Side-chain changes in a minibinder against a DoxX family protein

The target is a DoxX family protein from Actinomycetes.

Target sequence: MSTRTTSIIRSRGLSLARWVPVAAVLAETAVGAYWDLARISYVRESFDHLGYPMYFATILGGAKTAALVAILTPGHPRTKEWAYAGLVFVYGGAAVSHMAAGDGPDKWAAPLFFTAATFAARARLPRGGSTTTVPRALGGTRRLPQHP

Starting minibinder sequence: SPEELALLKKPRLRERIVARGVPRAKKVLEKFKEYMDAGGTDPEKGAELIDAIADLFADFDRQIAAAKDNEGVDFSDDELAMILGLIVLEALR

Every structure described here, and every gain, loss or tie, is a computational estimate rather than a measurement.

1. What does F57W do in the binder's second helix? Prediction: the design is far less likely to bind, by the model. The original Phe57 rests against Leu16, Trp19 and Val20, a hydrophobic patch on a target helix. Tryptophan is also aromatic, but its double ring may be too large for this space. The model finds no reliable placement for the variant, so the starting design remains the parent sequence.

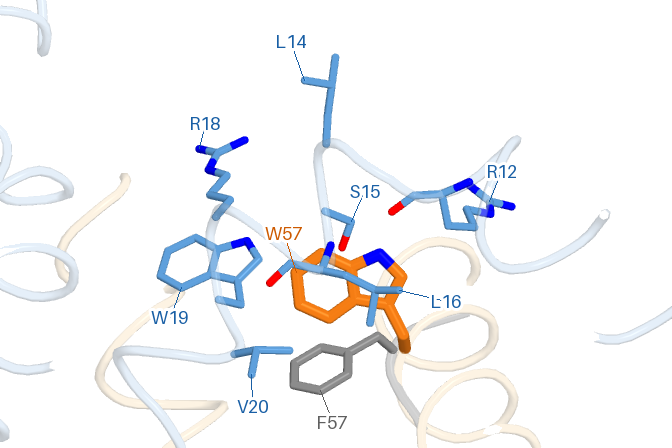
F57W overlaid on the parent pose near target Leu16, Trp19 and Val20, with the old side chain gray, the new one orange and target residues blue. Each close-up shows one of several predicted models, with close polar atoms joined by dashes; the text counts only contacts that most of the models share.

2. How do D77M and M82A, both in the binder's third helix, fare together? Prediction: this is a much poorer predicted binder, and neither change is kept. In the parent sequence, Asp77 forms a salt bridge with target Arg18, and Met82 lies against target Pro74. Methionine cannot supply the charge and alanine has little reach, so either loss could explain why no convincing complex emerges.

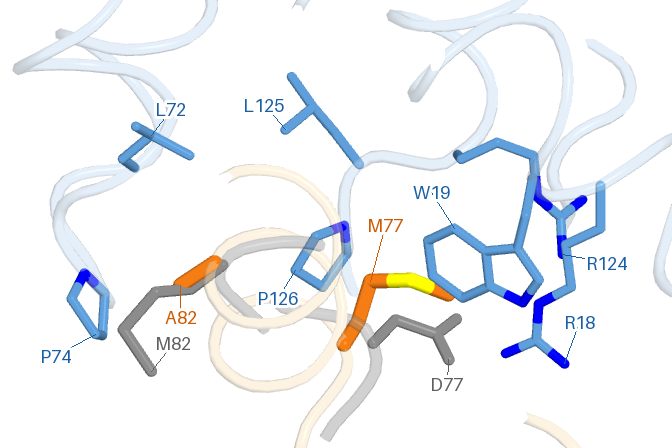
D77M and M82A overlaid on the parent pose, with target Arg18, Trp19 and Pro74.

3. What if the binder takes I50V, D78M and L84F at once? Prediction: the design scores far below the parent sequence and is dropped. Binder Asp78 touches target Pro74, hydrogen-bonds to the Gly75 backbone and pairs with the charge of Lys80. Binder Leu84 meets target Trp19, Val22 and Ala23, while binder Ile50 has no lasting contact. The variant's position is uncertain, and lost polar bonds at 78 or crowding at 84 are both plausible causes.

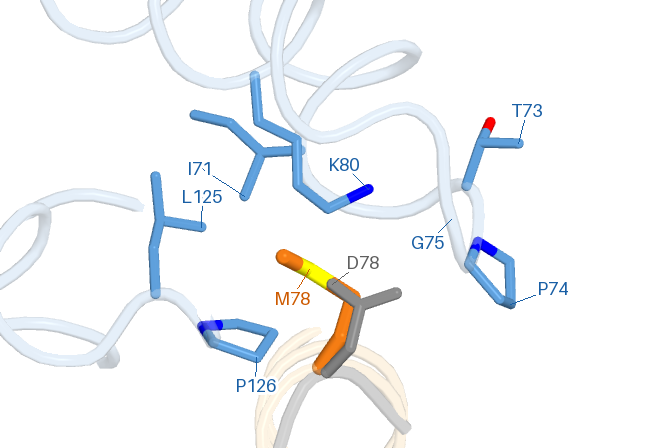
D78M overlaid on the parent pose beside target Pro74, Gly75 and Lys80.

4. What is the effect of D61L in the binder's second helix? Prediction: it is expected to destabilize the complex severely. Binder Asp61 accepts a hydrogen bond from target Ser15, which leucine's hydrocarbon side chain cannot do. With this change alone the binder no longer docks convincingly, suggesting that the polar contact helps to position the helix. Asp61 stays.

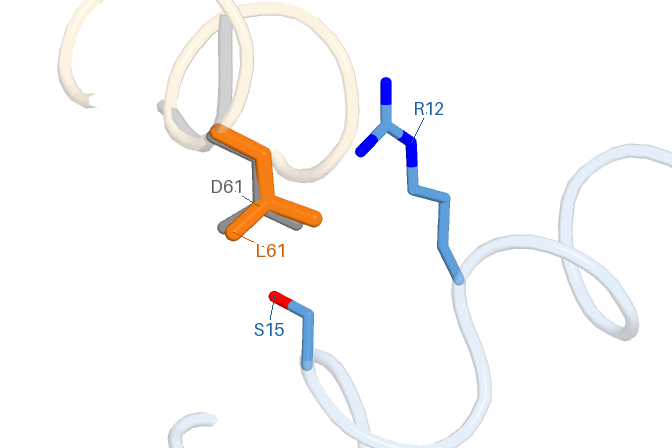
D61L overlaid on the parent pose near target Arg12 and Ser15.

5. How does the binder respond to F57L? Prediction: its predicted affinity is far lower, so Phe57 is retained. Leucine keeps the position hydrophobic but gives up the broad ring that spans target Leu16, Trp19 and Val20. No dependable binding mode results, which suggests that this patch selects for shape as well as greasiness.

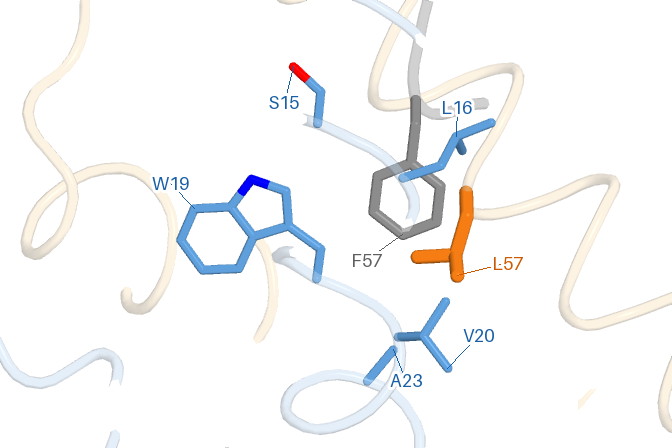
F57L with target Leu16, Trp19 and Val20.

6. What follows from L80Q in the binder's third helix? Prediction: the design is a far better predicted binder and becomes the parent sequence. Binder Leu80 simply leans on target Trp19. Gln80 keeps that contact and adds a hydrogen bond to target Arg18, probably because a carbon stem with an amide tip suits a spot where a ring adjoins a charge.

The wider interface shifts too. Binder Phe57 reaches target Ala23, binder Asp61 gains a hydrogen bond to target Trp19, and binder Glu79 meets target Pro74. Meanwhile, binder Leu84 and Val88 let go of target Ala23 and Leu26, respectively.

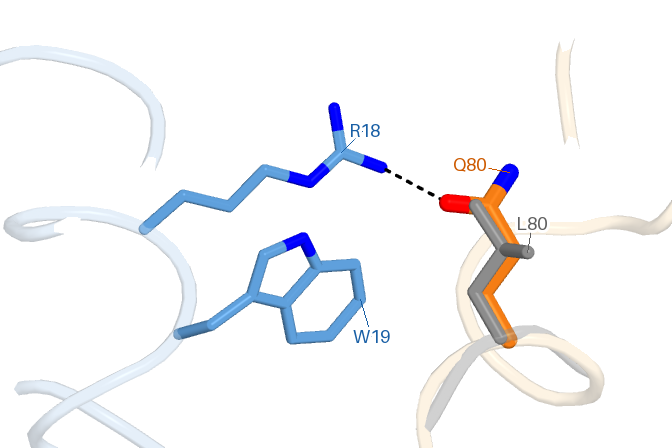
L80Q beside target Arg18 and Trp19.

7. What happens when F60I is paired with D61L? Prediction: by the model, this design is much less likely to bind, and it is set aside. Binder Phe60 sits against target Trp19, and binder Asp61 now hydrogen-bonds to both target Ser15 and Trp19. The variant gives up the ring and the bonding group, and has no well-defined placement. D61L was damaging alone in design 4, so the cost of F60I is unclear.

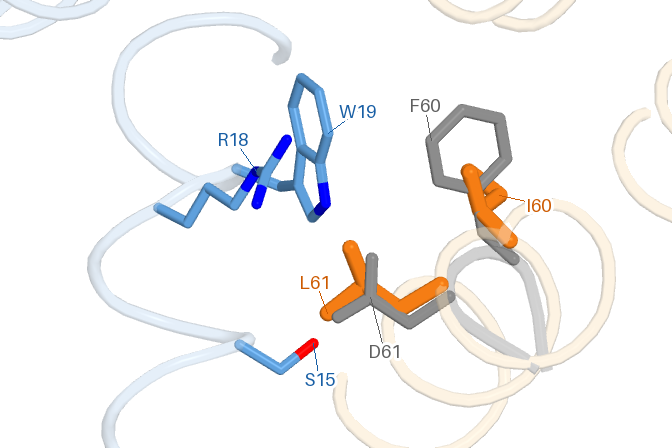
F60I and D61L overlaid on the parent pose near target Ser15, Arg18 and Trp19.

8. Where do D61V and L89E leave the binder? Prediction: it scores far below the parent sequence, which stands. Valine, like leucine, cannot make the hydrogen bonds of binder Asp61. Binder Leu89 only grazes target Ala30, Leu68 and Leu72, but glutamate would bring a charge to that nonpolar surface. Either change could be responsible, and there is no trustworthy structure of the complex to inspect.

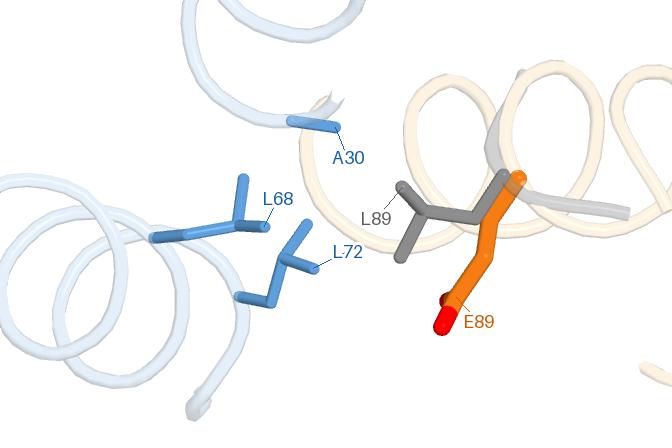
L89E overlaid on the parent pose near target Ala30, Leu68 and Leu72.

9. What comes of combining F57W, D78F and Q80M? Prediction: the trio is expected to destabilize the complex greatly and is not kept. F57W repeats the unfavorable change of design 1. Phenylalanine at binder position 78 cannot hydrogen-bond to the backbone of target Gly75, and methionine at 80 lacks the amide that engages target Arg18. The model cannot settle on a binding mode, and the individual effects cannot be separated.

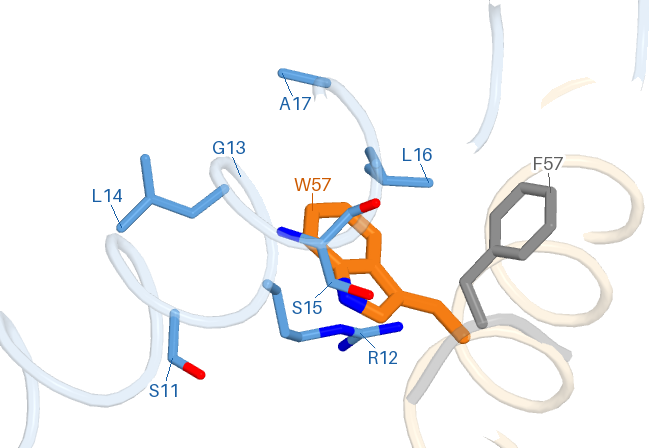
F57W overlaid on the parent pose near target Arg12, Ser15 and Leu16.

10. How does G85Y play out in the binder's third helix? Prediction: the design is a far poorer predicted binder, so glycine stays. Binder Gly85 lies just within reach of target Leu26 and Leu72. Having no side chain may let the helix approach closely, whereas a tyrosine ring could wedge the two proteins apart. That remains an inference, since the variant cannot be placed with confidence.

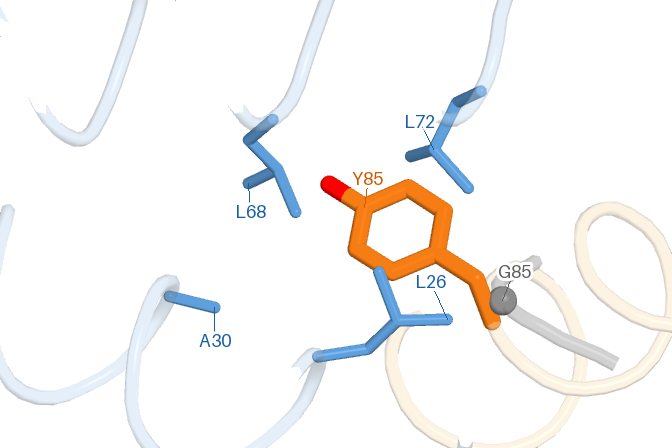
G85Y overlaid on the parent pose among target Leu26, Ala30, Leu68 and Leu72.

11. What do I53M and V88I do as a pair? Prediction: predicted affinity is higher, and both changes enter the parent sequence. Binder Val88 contacts target Ala23 and Ala27, and isoleucine, one carbon larger, keeps these while also reaching Leu26. In the binder's second helix, Met53 only brushes target Leu16, which Ile53 met more fully. The added packing at 88 is an appealing explanation, but neither change is tested alone.

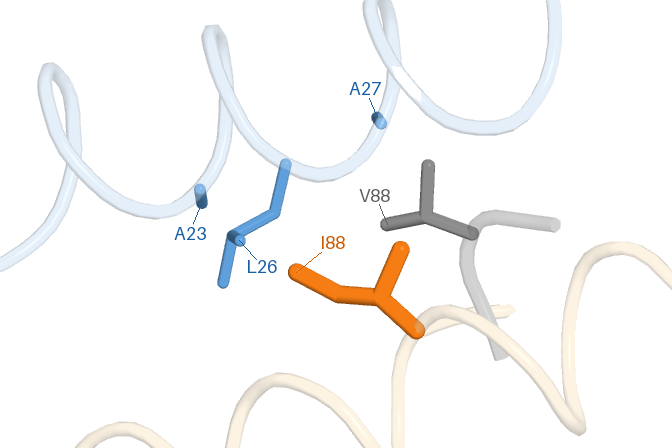
V88I with target Ala23, Leu26 and Ala27.

12. What about R93A, at the binder's C-terminus? Prediction: the design scores about level with the parent sequence. Neither arginine nor alanine holds a lasting contact with the target from this loop position, which fits the lack of effect. The change is not carried forward.

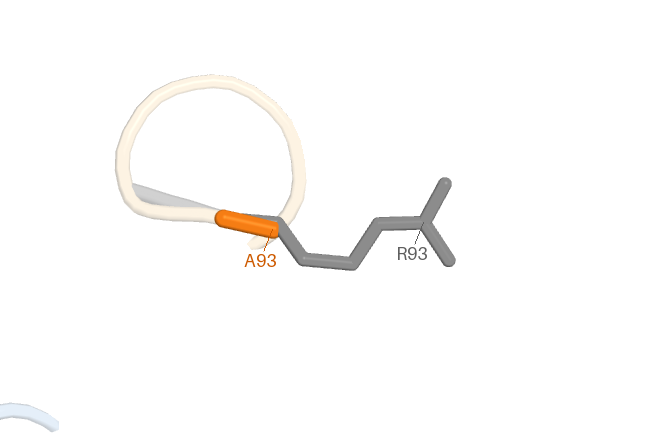
R93A, with no target residue close enough to be drawn.

13. How does the binder fare with F57Y and L92I? Prediction: it is far less likely to bind, by the model, and both changes are discarded. Binder Phe57 now nestles among target Ser15, Leu16, Trp19, Val20 and Ala23, a mostly nonpolar site where tyrosine's hydroxyl may be costly to bury. Binder Leu92 touches target Ala27 and Val31, and isoleucine's different branching could disturb that fit. With no reliable docking, the cause stays open.

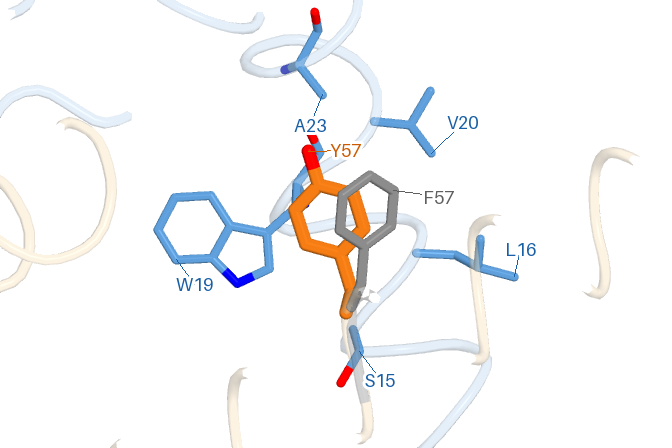
F57Y overlaid on the parent pose among target Ser15, Leu16, Trp19, Val20 and Ala23.

14. What results from D55R, F57P and F60Y, all in the binder's second helix? Prediction: predicted affinity is much lower, and the parent sequence is unchanged. Binder Asp55 skims target Arg12, so arginine there would bring like charges together. Proline removes the ring of binder Phe57 and tends to break helices, while binder Tyr60 would add a hydroxyl near target Trp19. Proline is the strongest suspect on chemical grounds, though the model offers no credible complex to check.

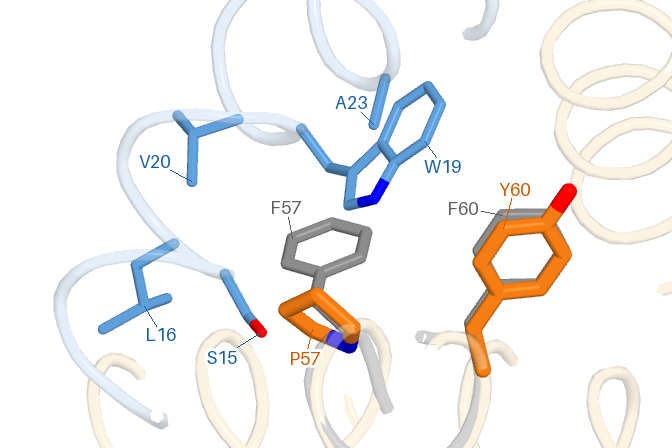
F57P and F60Y overlaid on the parent pose near target Leu16, Trp19 and Val20.

15. What is the outcome of F60I with I88W? Prediction: the design scores far below the parent sequence and goes no further. Binder Ile88 fits against target Ala23, Leu26 and Ala27, where tryptophan may be too bulky. F60I also takes an aromatic partner away from target Trp19. The binder loses its well-defined position, and either change might account for that.

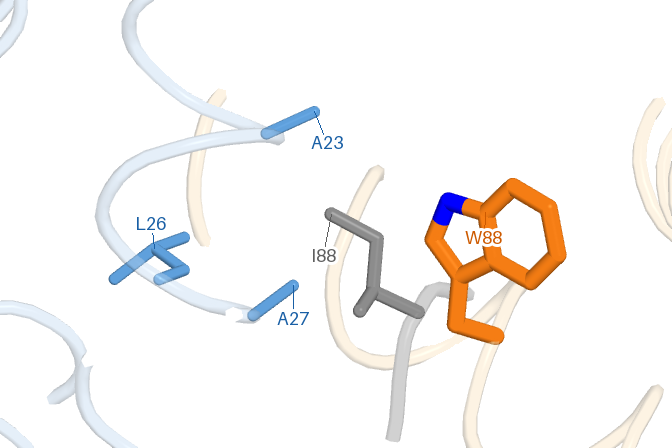
I88W with target Ala23, Leu26 and Ala27.

16. How do the binder changes R12A, L13A and A81V add up? Prediction: together they are expected to stabilize the complex, and all three join the parent sequence. Binder Ala81 makes only glancing contact with target Trp19, Leu26 and Leu72, whereas the larger Val81 settles against Trp19. Binder positions 12 and 13, in the first helix, have no persistent target contact before or after. Valine may be filling a small gap, although no design isolates its contribution.

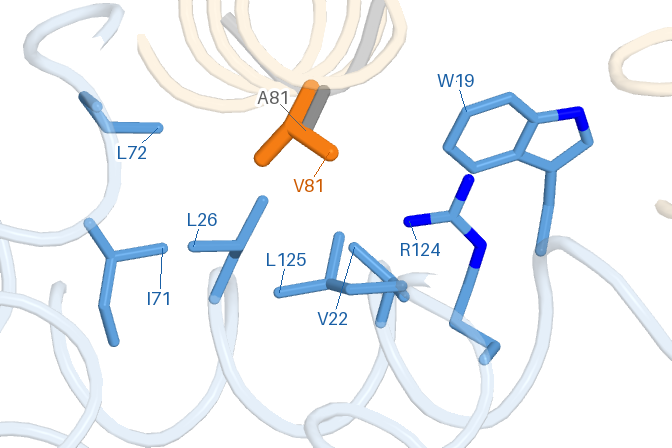
A81V among target Trp19, Val22, Leu26 and Leu72.

17. What does D55Y do in the binder's second helix? Prediction: the design is about as likely to bind as the parent sequence, by the model. Binder Asp55 has only a marginal contact with target Arg12, and Tyr55 finds no regular partner. Little seems to be lost or gained at this edge of the interface, and aspartate is kept.

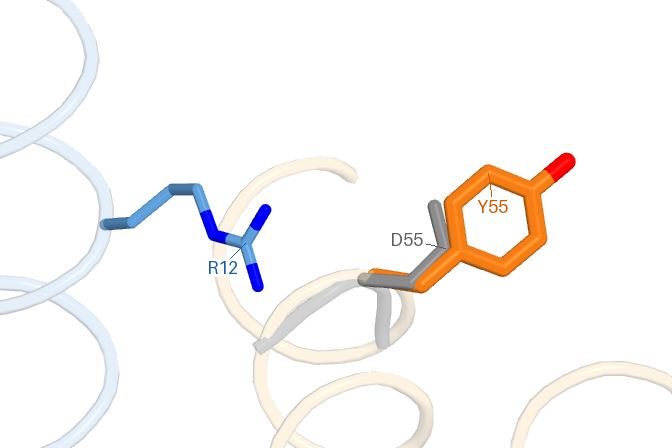
D55Y near target Arg12.

The best of the series is design 16, a far better predicted binder than the start, with a confidently modelled interface. It carries R12A, L13A, I53M, L80Q, A81V and V88I.

Final sequence: SPEELALLKKPAARERIVARGVPRAKKVLEKFKEYMDAGGTDPEKGAELIDAMADLFADFDRQIAAAKDNEGVDFSDDEQVMILGLIILEALR

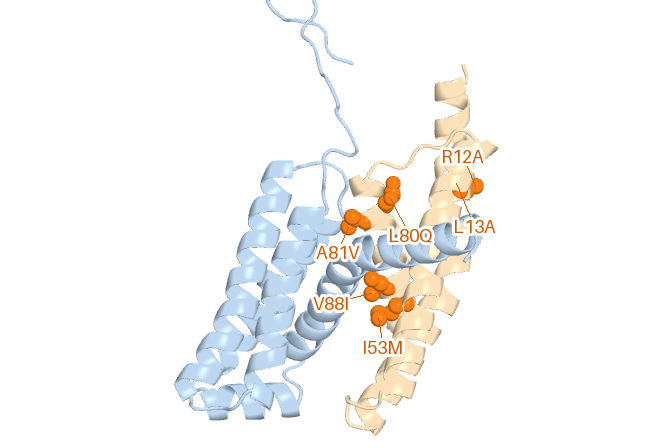
The whole final complex, with the target pale blue, the binder pale orange and the side chains that differ from the start as orange spheres.

What does this target want from a binder? The predictions favor closely fitted hydrophobic side chains around target Trp19, supplied by binder Phe57, Phe60, Val81 and Leu84. At 57 they prefer phenylalanine, since both tryptophan and leucine fare far worse as single changes. Further along the target helix, medium-sized aliphatic residues fit well, with binder Ile88 on target Ala23, Leu26 and Ala27, and binder Leu92 on target Val31.

Around that core, the predictions favor polar partners. The clearest cases are binder Gln80, which links target Arg18 and Trp19, and binder Asp61, which hydrogen-bonds to target Ser15 and Trp19. Binder Asp51 and Asp77 form salt bridges with target Arg12 and Arg18, respectively. Binder Asp78, Glu79 and Met82 meet the target loop at Pro74, with Asp78 also bonding to the backbone of target Gly75.

The predictions argue against a nonpolar side chain at binder position 61 and a large ring at 85. With less certainty, because those changes came in groups, they also discourage removing the acids at 77 and 78, replacing Phe60, putting aromatic bulk at 84 or 88, and placing a charge at 89.